# Editing a minibinder against a DUF4410 domain-containing protein

The target is a DUF4410 domain-containing protein from Alphaproteobacteria.

Target sequence: MVKLMSAGTLLFAMLAAGSAMAEPLQVNVSFGEAAQKKLEKTYGLREKAVIEEMVVDNLRETLKGGVARVDVVVHDMTANRPTFQELNDKPGLSLQSFGIGGADVSGKAYDAAGNLLGEASYNWTGDIFWADAAWVWSDTDRTLSVFARKLAKAVPG

Starting binder: MEYEKYRKGLFVLYRVFKKAKKPEELSLFFDIDDPGKFSPEVRELLKERGLSPEDFQDFLKLYFQ

This is the structural model for those sequences.
């Protein structure tokens, strides 16, 4: 893009084409009682945005056309390593502290008219052999990835 | 480390984990001791988020030491 001219018109045309292909999928994320309690009491509420982005990323990467909206509930999740809040709250913790993580998630996919296209749930706990190489949400992310694939299979087409 | 830099480092690491199929493949993306060896993909992710290679090295040292 280095040599493109002043290109309001060219950029607009390219952006319009890109915009027409971008972001058809709306993802609504909510947290169940156990997940919300962990965010409030232990992990820190700022982790909500991290987990929401991971849900959105996995669904947008995996679901194909025809799905307009997905409503997701993260019922529970467990971090592989201390979160930033945990490190601040407990002076003896370090990011070298690690354990098995995972998540319990469910969701429903809808078309633009609001018809239910499919639904899925997935509850998974990781493996100790993986845990020492994991980042904070590695096992949660793996659960979300499998969940997204299960939801995609549940949607016709 | 400041939370905003930590969060940005965390998302770069997240994207690396999405691309790595196994923990041992992480060395294809970064070398904790040498920011000059970070992969082109990592460098692009860092640029997108306004982190220097040295910022990401500091994050990685916190994470893996």
């Amino acid at each position: 893009m280095v040599k493109l001219m002043s290109a309001g018109t060219l950029l607009f045309a390219m952006l319009a084409a890109g915009s027409a292909m971008a972001e058809p999928l709306q993802v609504n994320v909510s947290f169940g009682e156990a997940a919300q309690k962990k965010l409030e009491k232990t992990y820190g509420l700022r982790e909500k945005a991290v987990i929401e982005e991971m849900v959105v990323d996995n669904l947008r990467e995996t679901l194909k056309g025809g799905v307009a909206r997905v409503d997701v509930v993260v019922h529970d999740m467990t971090a592989n390593r201390p979160t930033f809040q945990e490190l601040n709250d407990k002076p003896g913790l370090s990011l070298q502290s690690f354990g098995i993580g995972g998540a319990d998630v469910s969701g429903k996919a809808y078309d633009a008219a609001g018809n239910l296209l499919g639904e899925a749930s997935y509850n998974w706990t990781g493996d100790i052999f993986w845990a020492d190489a994991a980042w904070v949400w590695s096992d949660t992310d793996r659960t979300l990835s499998v969940f997204a694939r299960k939801l995609a299979k549940a949607v016709p087409g | 480390m400041e939370y905003e830099k930590y969060r940005k480092g965390l998302f770069v690491l997240y994207r690396v984990f999405k691309k790595a199929k196994k923990p041992e493949e992480l060395s294809l993306f970064f070398d904790i001791d040498d920011p000059g060896k970070f992969s082109p993909e990592v460098r692009e992710l860092l640029k997108e988020r306004g982190l220097s290679p040295e910022d990401f090295q500091d994050f990685l040292k916190l994470y893996f030491q």

All structures and binding outcomes here are computed predictions rather than measurements.

Round 1. Tyr3Asp/Leu10Gln, in the binder's first helix, is predicted to boost binding greatly. The starting design has no reliable placement on the target. Now Asp3 forms a salt bridge with target Arg46, while Gln10 rests against target Val50 and hydrogen-bonds to Trp135. Either edit could be responsible, and both carry forward in the new parent sequence.

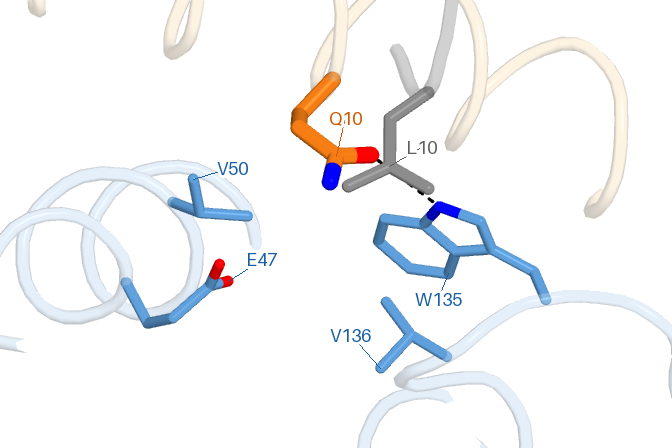
Leu10Gln, with the old side chain gray, the new one orange, and target Glu47, Val50, Trp135 and Val136 blue. These views use one predicted model apiece and draw its polar contacts as dashes; the text goes by what most predictions agree on, which may be fewer bonds.

Round 2. Glu2Tyr/Asp3Gln, at the binder's N-terminal end, is predicted to impair binding severely. Glu2 only grazes target Arg46, whereas Asp3 pairs with its charge, and the variant has no dependable pose. Losing that pairing is a plausible cause, although the edits are not separated. The parent sequence stands.

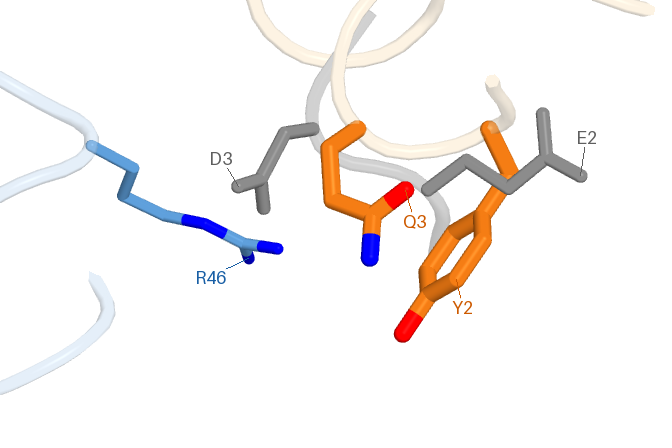
Glu2Tyr/Asp3Gln overlaid on the earlier pose, beside target Arg46.

Round 3. Leu13Phe, in the first helix, is predicted to diminish binding sharply and is dropped. Leu13 lies against target Trp135, but with phenylalanine no clear binding arrangement emerges. Both side chains are hydrophobic, so the larger, rigid ring may simply not fit.

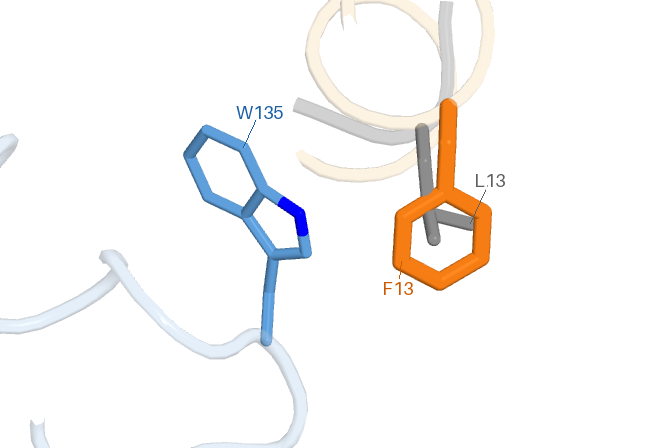
Leu13Phe beside target Trp135.

Round 4. Phe17Met, a helical turn further along, is also predicted to impair binding heavily. Phe17 sits against target Ala134 and Trp135, and the methionine variant cannot be placed with confidence. A flexible chain probably substitutes poorly for the ring's broad face, so Phe17 stays.

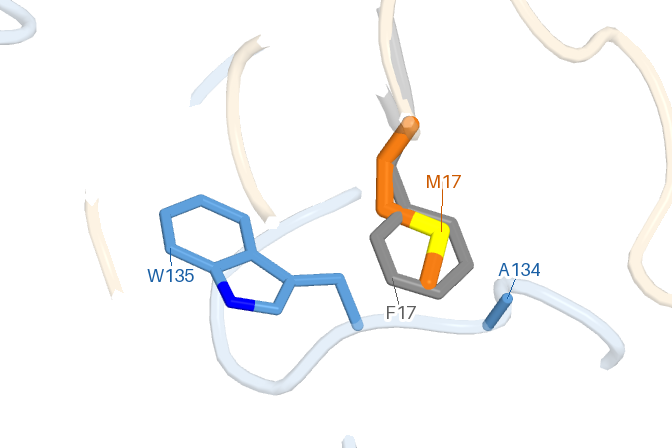
Phe17Met beside target Ala134 and Trp135.

Round 5. Gln10Met is predicted to improve binding. Methionine keeps the contact with target Val50 and trades the hydrogen bond to Trp135 for packing against it. Binder Arg15 also gains a salt bridge with target Asp57. Methionine has a reach similar to glutamine's, and its nonpolar end likely suits these hydrophobic neighbours better. This variant becomes the parent sequence.

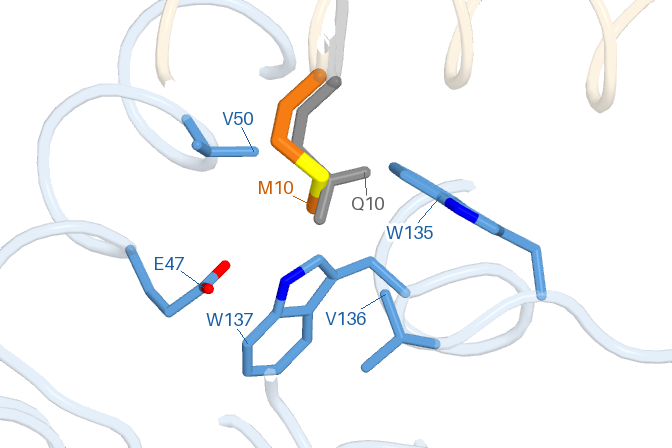
Gln10Met among target Glu47, Val50, Trp135, Val136 and Trp137.

Round 6. Lys18Arg, late in the first helix, is predicted to leave binding about the same. Lys18 hydrogen-bonds to target Asn58 and Ser145 and forms a salt bridge with Asp141. Arginine keeps that bridge and exchanges the hydrogen bonds for bridges to Asp57 and Glu61. Either positive side chain appears to suit this acidic patch, and Lys18 is retained.

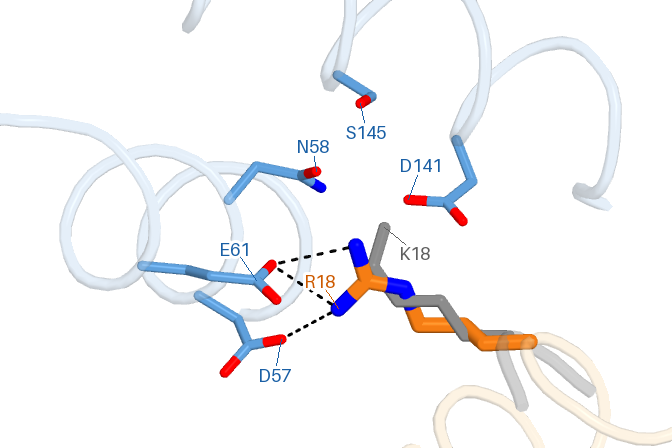
Lys18Arg near target Asp57, Asn58, Glu61, Asp141 and Ser145.

Round 7. With Arg7Met, in the first helix, binding is predicted to diminish greatly. Arg7 lies along target Ala49 and Glu53 and forms a salt bridge with the latter, while methionine keeps only the Ala49 contact. Binder Tyr6 and Phe11 also lose packing on target Val50 and Asp57, respectively. The charge pair may help seat the whole helix, and Arg7 stays.

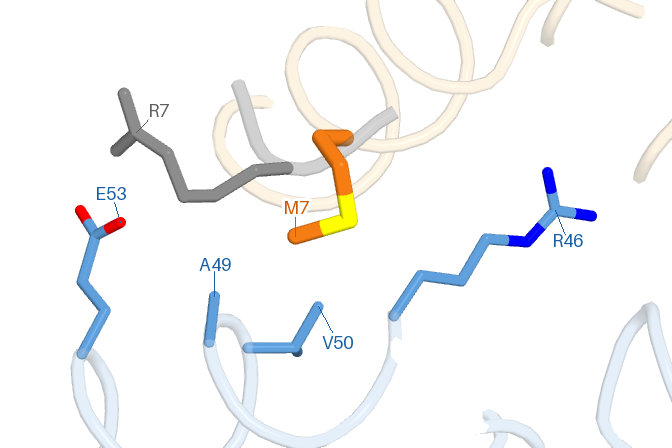
Arg7Met near target Arg46, Ala49, Val50 and Glu53.

Round 8. Asp3Tyr/Tyr14Arg, both in the first helix, is predicted to impair binding strongly and is discarded. Tyr3 still rests on target Arg46 and hydrogen-bonds to its backbone, but the salt bridge is gone. Tyr14 nestles among target Met54, Asp57, Trp135 and Asp141, with a hydrogen bond to Asp57. Arg14 forms salt bridges with both aspartates and still touches Trp135, yet loses Met54. The new bridges evidently do not compensate, though either edit could be the costly one.

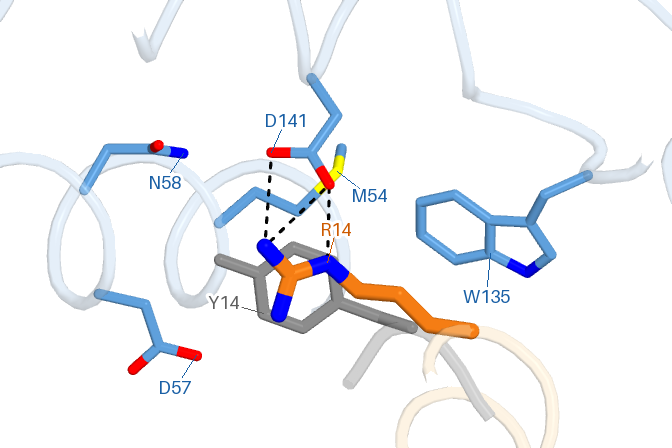
Tyr14Arg among target Met54, Asp57, Asn58, Trp135 and Asp141.

Round 9. Arg15Lys, in the same helix, is predicted to leave binding essentially unchanged. Lysine preserves the salt bridge with target Asp57, leans against that residue and adds a bridge to Glu61. As at binder position 18, the two positive side chains seem interchangeable. The parent sequence keeps Arg15.

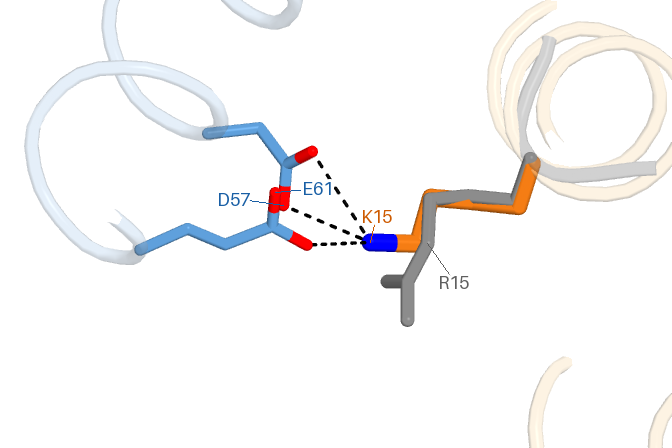
Arg15Lys beside target Asp57 and Glu61.

Round 10. Tyr6Leu/Phe11Leu, replacing rings in the first helix, is predicted to diminish binding markedly. Tyr6 contacts target Arg46, Glu47, Val50 and Phe84 and hydrogen-bonds to Glu47, while Leu6 reaches only Arg46 and Phe84. Phe11 covers target Glu53 and Asp57, whereas Leu11 meets Ala49, Val50 and Glu53. The binder shifts, and its Arg7 loses the bridge to Glu53. The smaller side chains may fail to hold it in place, and neither is kept.

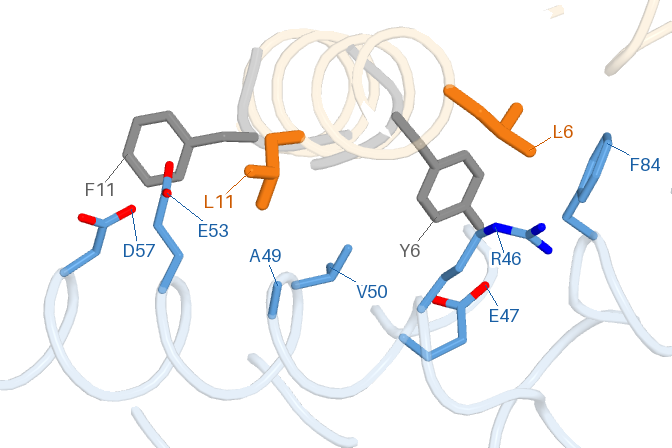
Tyr6Leu/Phe11Leu near target Arg46, Glu47, Val50, Glu53, Asp57 and Phe84.

Round 11. For Pro23Glu/Leu62Phe, in the binder's second and fourth helices, binding is predicted to hold roughly steady. Pro23 has no consistent target partner, while Glu23 forms a salt bridge with target Arg81. Phe62 packs against target Phe84, which Leu62 only brushes, but binder Tyr6 loses its own contact there. Gains and losses may cancel, and the parent sequence is unchanged.

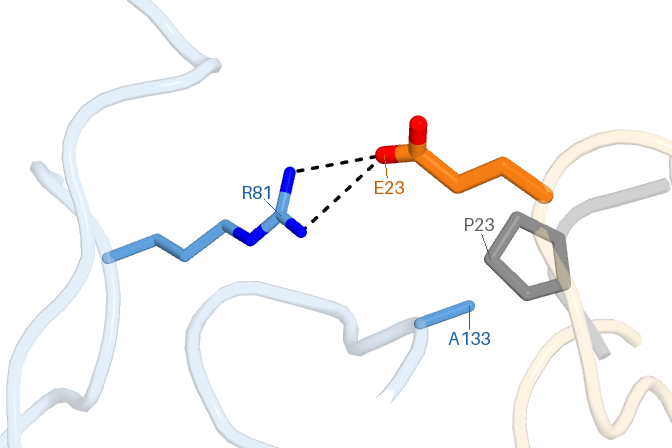
Pro23Glu near target Arg81 and Ala133.

Round 12. Phe11Leu alone is predicted to impair binding greatly. Leucine keeps target Glu53 but touches Val50 in place of Asp57. Binder Tyr14 swaps its hydrogen bond from target Asp57 to Asp141, and binder Tyr6 and Arg7 lose some packing. The ring probably helps position its neighbours, so it stays. This edit suffices for a large loss like that in round 10.

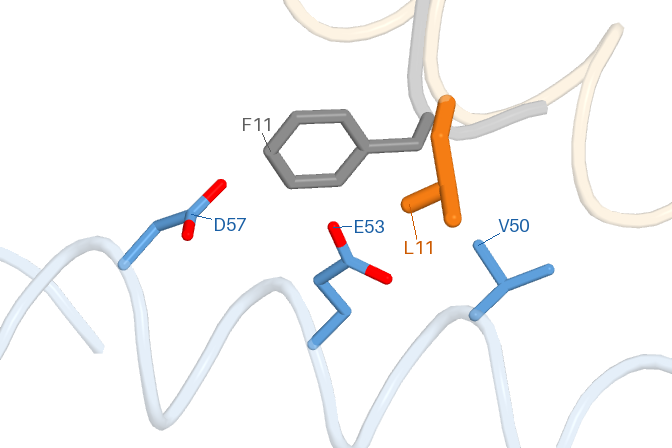
Phe11Leu beside target Val50, Glu53 and Asp57.

Round 13. Tyr6Leu/Arg7Met is predicted to diminish binding steeply and is set aside. Leu6 retains only target Phe84, and Met7 leaves Ala49 and Glu53 for Arg46. The binder moves, and its Met10 comes away from target Trp135. Because Arg7Met is damaging alone, this pair says little about Leu6.

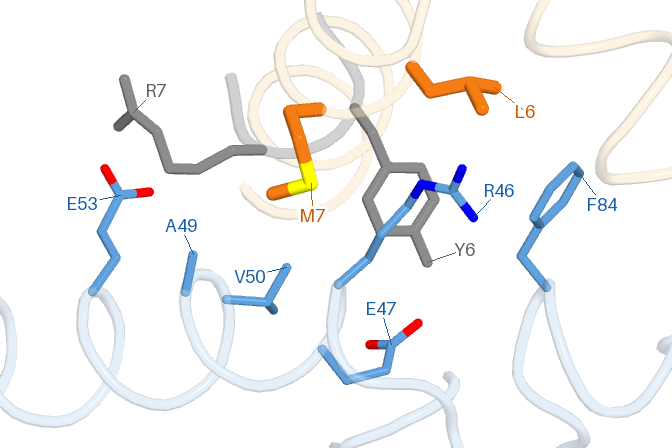
Tyr6Leu/Arg7Met near target Arg46, Glu47, Ala49, Val50, Glu53 and Phe84.

Round 14. On its own, Tyr6Leu is predicted to impair binding severely. Leucine touches only target Arg46 and cannot hydrogen-bond to Glu47. The pose again moves, breaking the salt bridge between binder Arg7 and target Glu53. Every Leu6 variant shifts, which suggests that tyrosine's ring and hydroxyl anchor this end of the helix. Tyr6 remains.

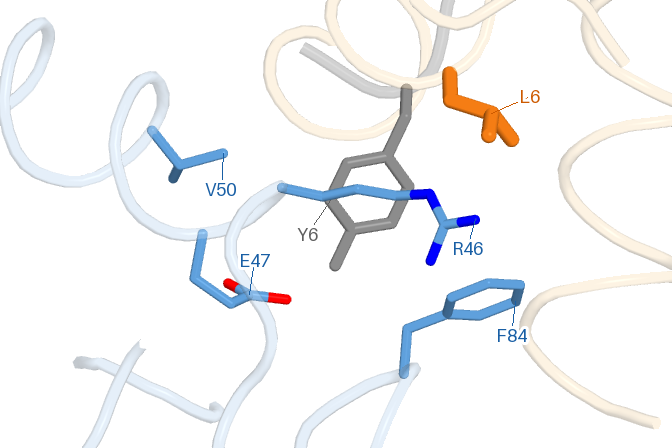
Tyr6Leu among target Arg46, Glu47, Val50 and Phe84.

Round 15. Met1Asp/Tyr14Gly is predicted to diminish binding greatly and is not adopted. Met1, in the N-terminal loop, makes a backbone hydrogen bond to target Arg46, while Asp1 finds no lasting partner. Gly14 gives up the tyrosine's contacts and scarcely reaches target Trp135, and binder Lys18 loses its hydrogen bonds to target Asn58 and Ser145. Glycine leaves a gap and tends to destabilize helices, making it the likelier cause, though it is not tested alone.

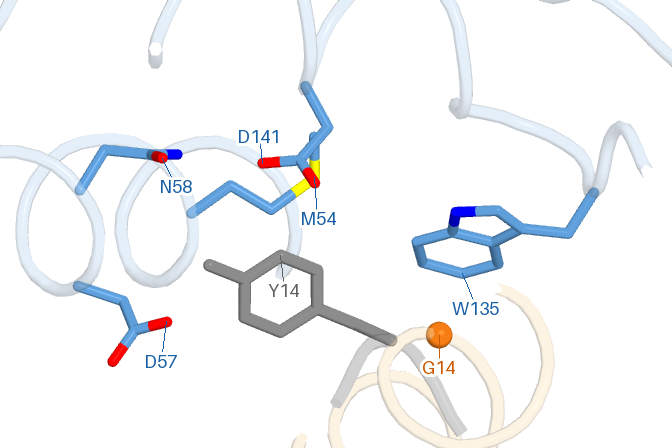
Tyr14Gly among target Met54, Asp57, Asn58, Trp135 and Asp141.

Round 16. With Met10Leu/Lys18Arg, binding is predicted to be badly impaired, and the parent sequence stands. Met10 bridges target Val50 and Trp135, and Lys18 reaches the Asp141 patch, but the variant has no trustworthy pose. Lys18Arg alone makes little difference, which points to Leu10, also present in the starting design. Branched leucine may fit poorly where unbranched glutamine and methionine are accommodated.

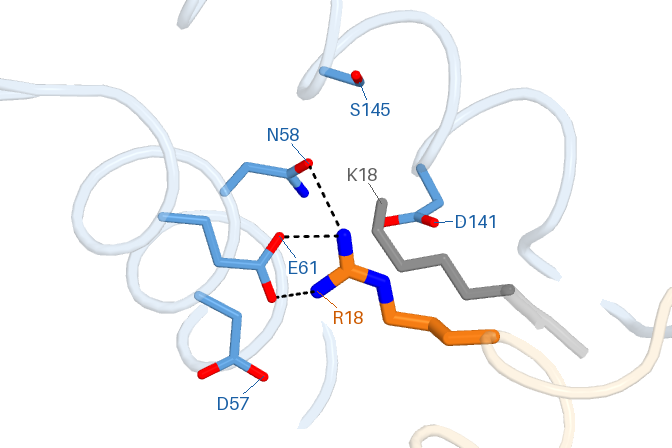
Lys18Arg near target Asp57, Asn58, Glu61, Asp141 and Ser145.

Round 17. Tyr6Ser/Lys18Glu is predicted to diminish binding drastically and is dropped. The variant's placement is too uncertain to read contacts from. Serine is probably too short to span target Arg46, Val50 and Phe84, and glutamate would likely be repelled by target Asp141, the lysine's partner. Their separate contributions are unknown.

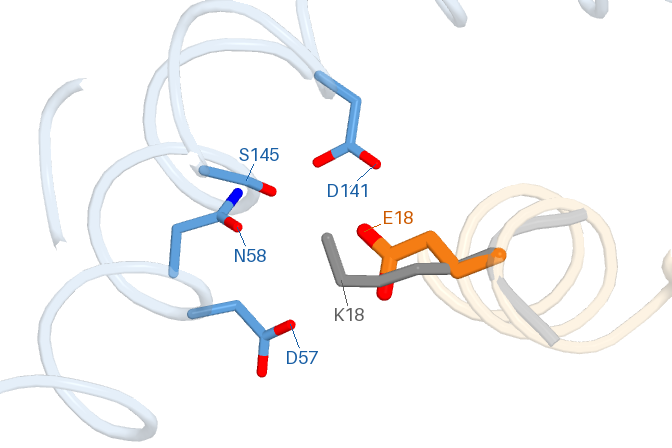
Lys18Glu overlaid on the earlier pose, near target Asp57, Asn58, Asp141 and Ser145.

The best design is the parent sequence from round 5, which differs from the start by Tyr3Asp/Leu10Met. It is predicted to bind far better than the start, with a confidently modelled interface.

Final binder: MEDEKYRKGMFVLYRVFKKAKKPEELSLFFDIDDPGKFSPEVRELLKERGLSPEDFQDFLKLYFQ

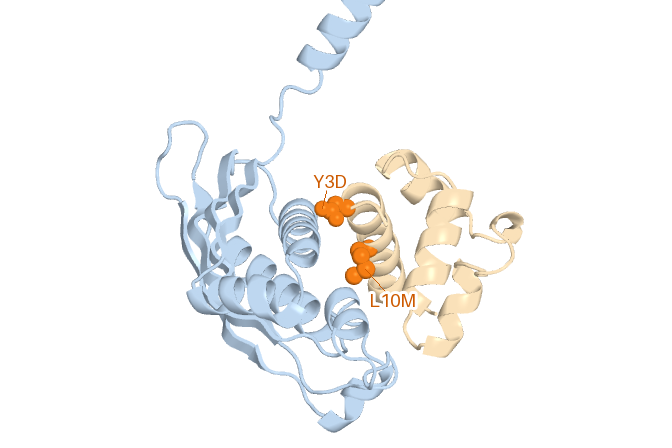
The final complex, with the target pale blue, the binder pale orange and the side chains that differ from the start as orange spheres.

The predictions favor a binder whose first helix carries the interface, with a hydrophobic and aromatic face. Binder Tyr6 fits among target Arg46, Glu47, Val50 and Phe84, and unbranched Met10 spans Val50 and Trp135. Binder Leu13 and Phe17 also lie against Trp135, and the ring of Phe11 covers target Glu53 and Asp57. Binder Tyr14 sits between target Met54 and Trp135 and appears important, although it is only ever edited alongside another position.

Around that face, the predictions favor complementary charges: binder Arg7 for target Glu53, probably Asp3 for target Arg46, and lysine or arginine at binder positions 15 and 18 for the acidic patch of Asp57, Glu61 and Asp141. Binder Arg49 also pairs with target Glu53, and binder Tyr63 and Phe64 rest on target Leu95, but these positions are untested.

The predictions argue against leucine at binder positions 6, 11 and probably 10, methionine at 7 or 17, and phenylalanine at 13. Less certainly, they disfavor losing Asp3 or Tyr14, or putting a negative charge at 18. Extra salt bridges bring no clear predicted gain here, so preserving the fit of the first helix comes first.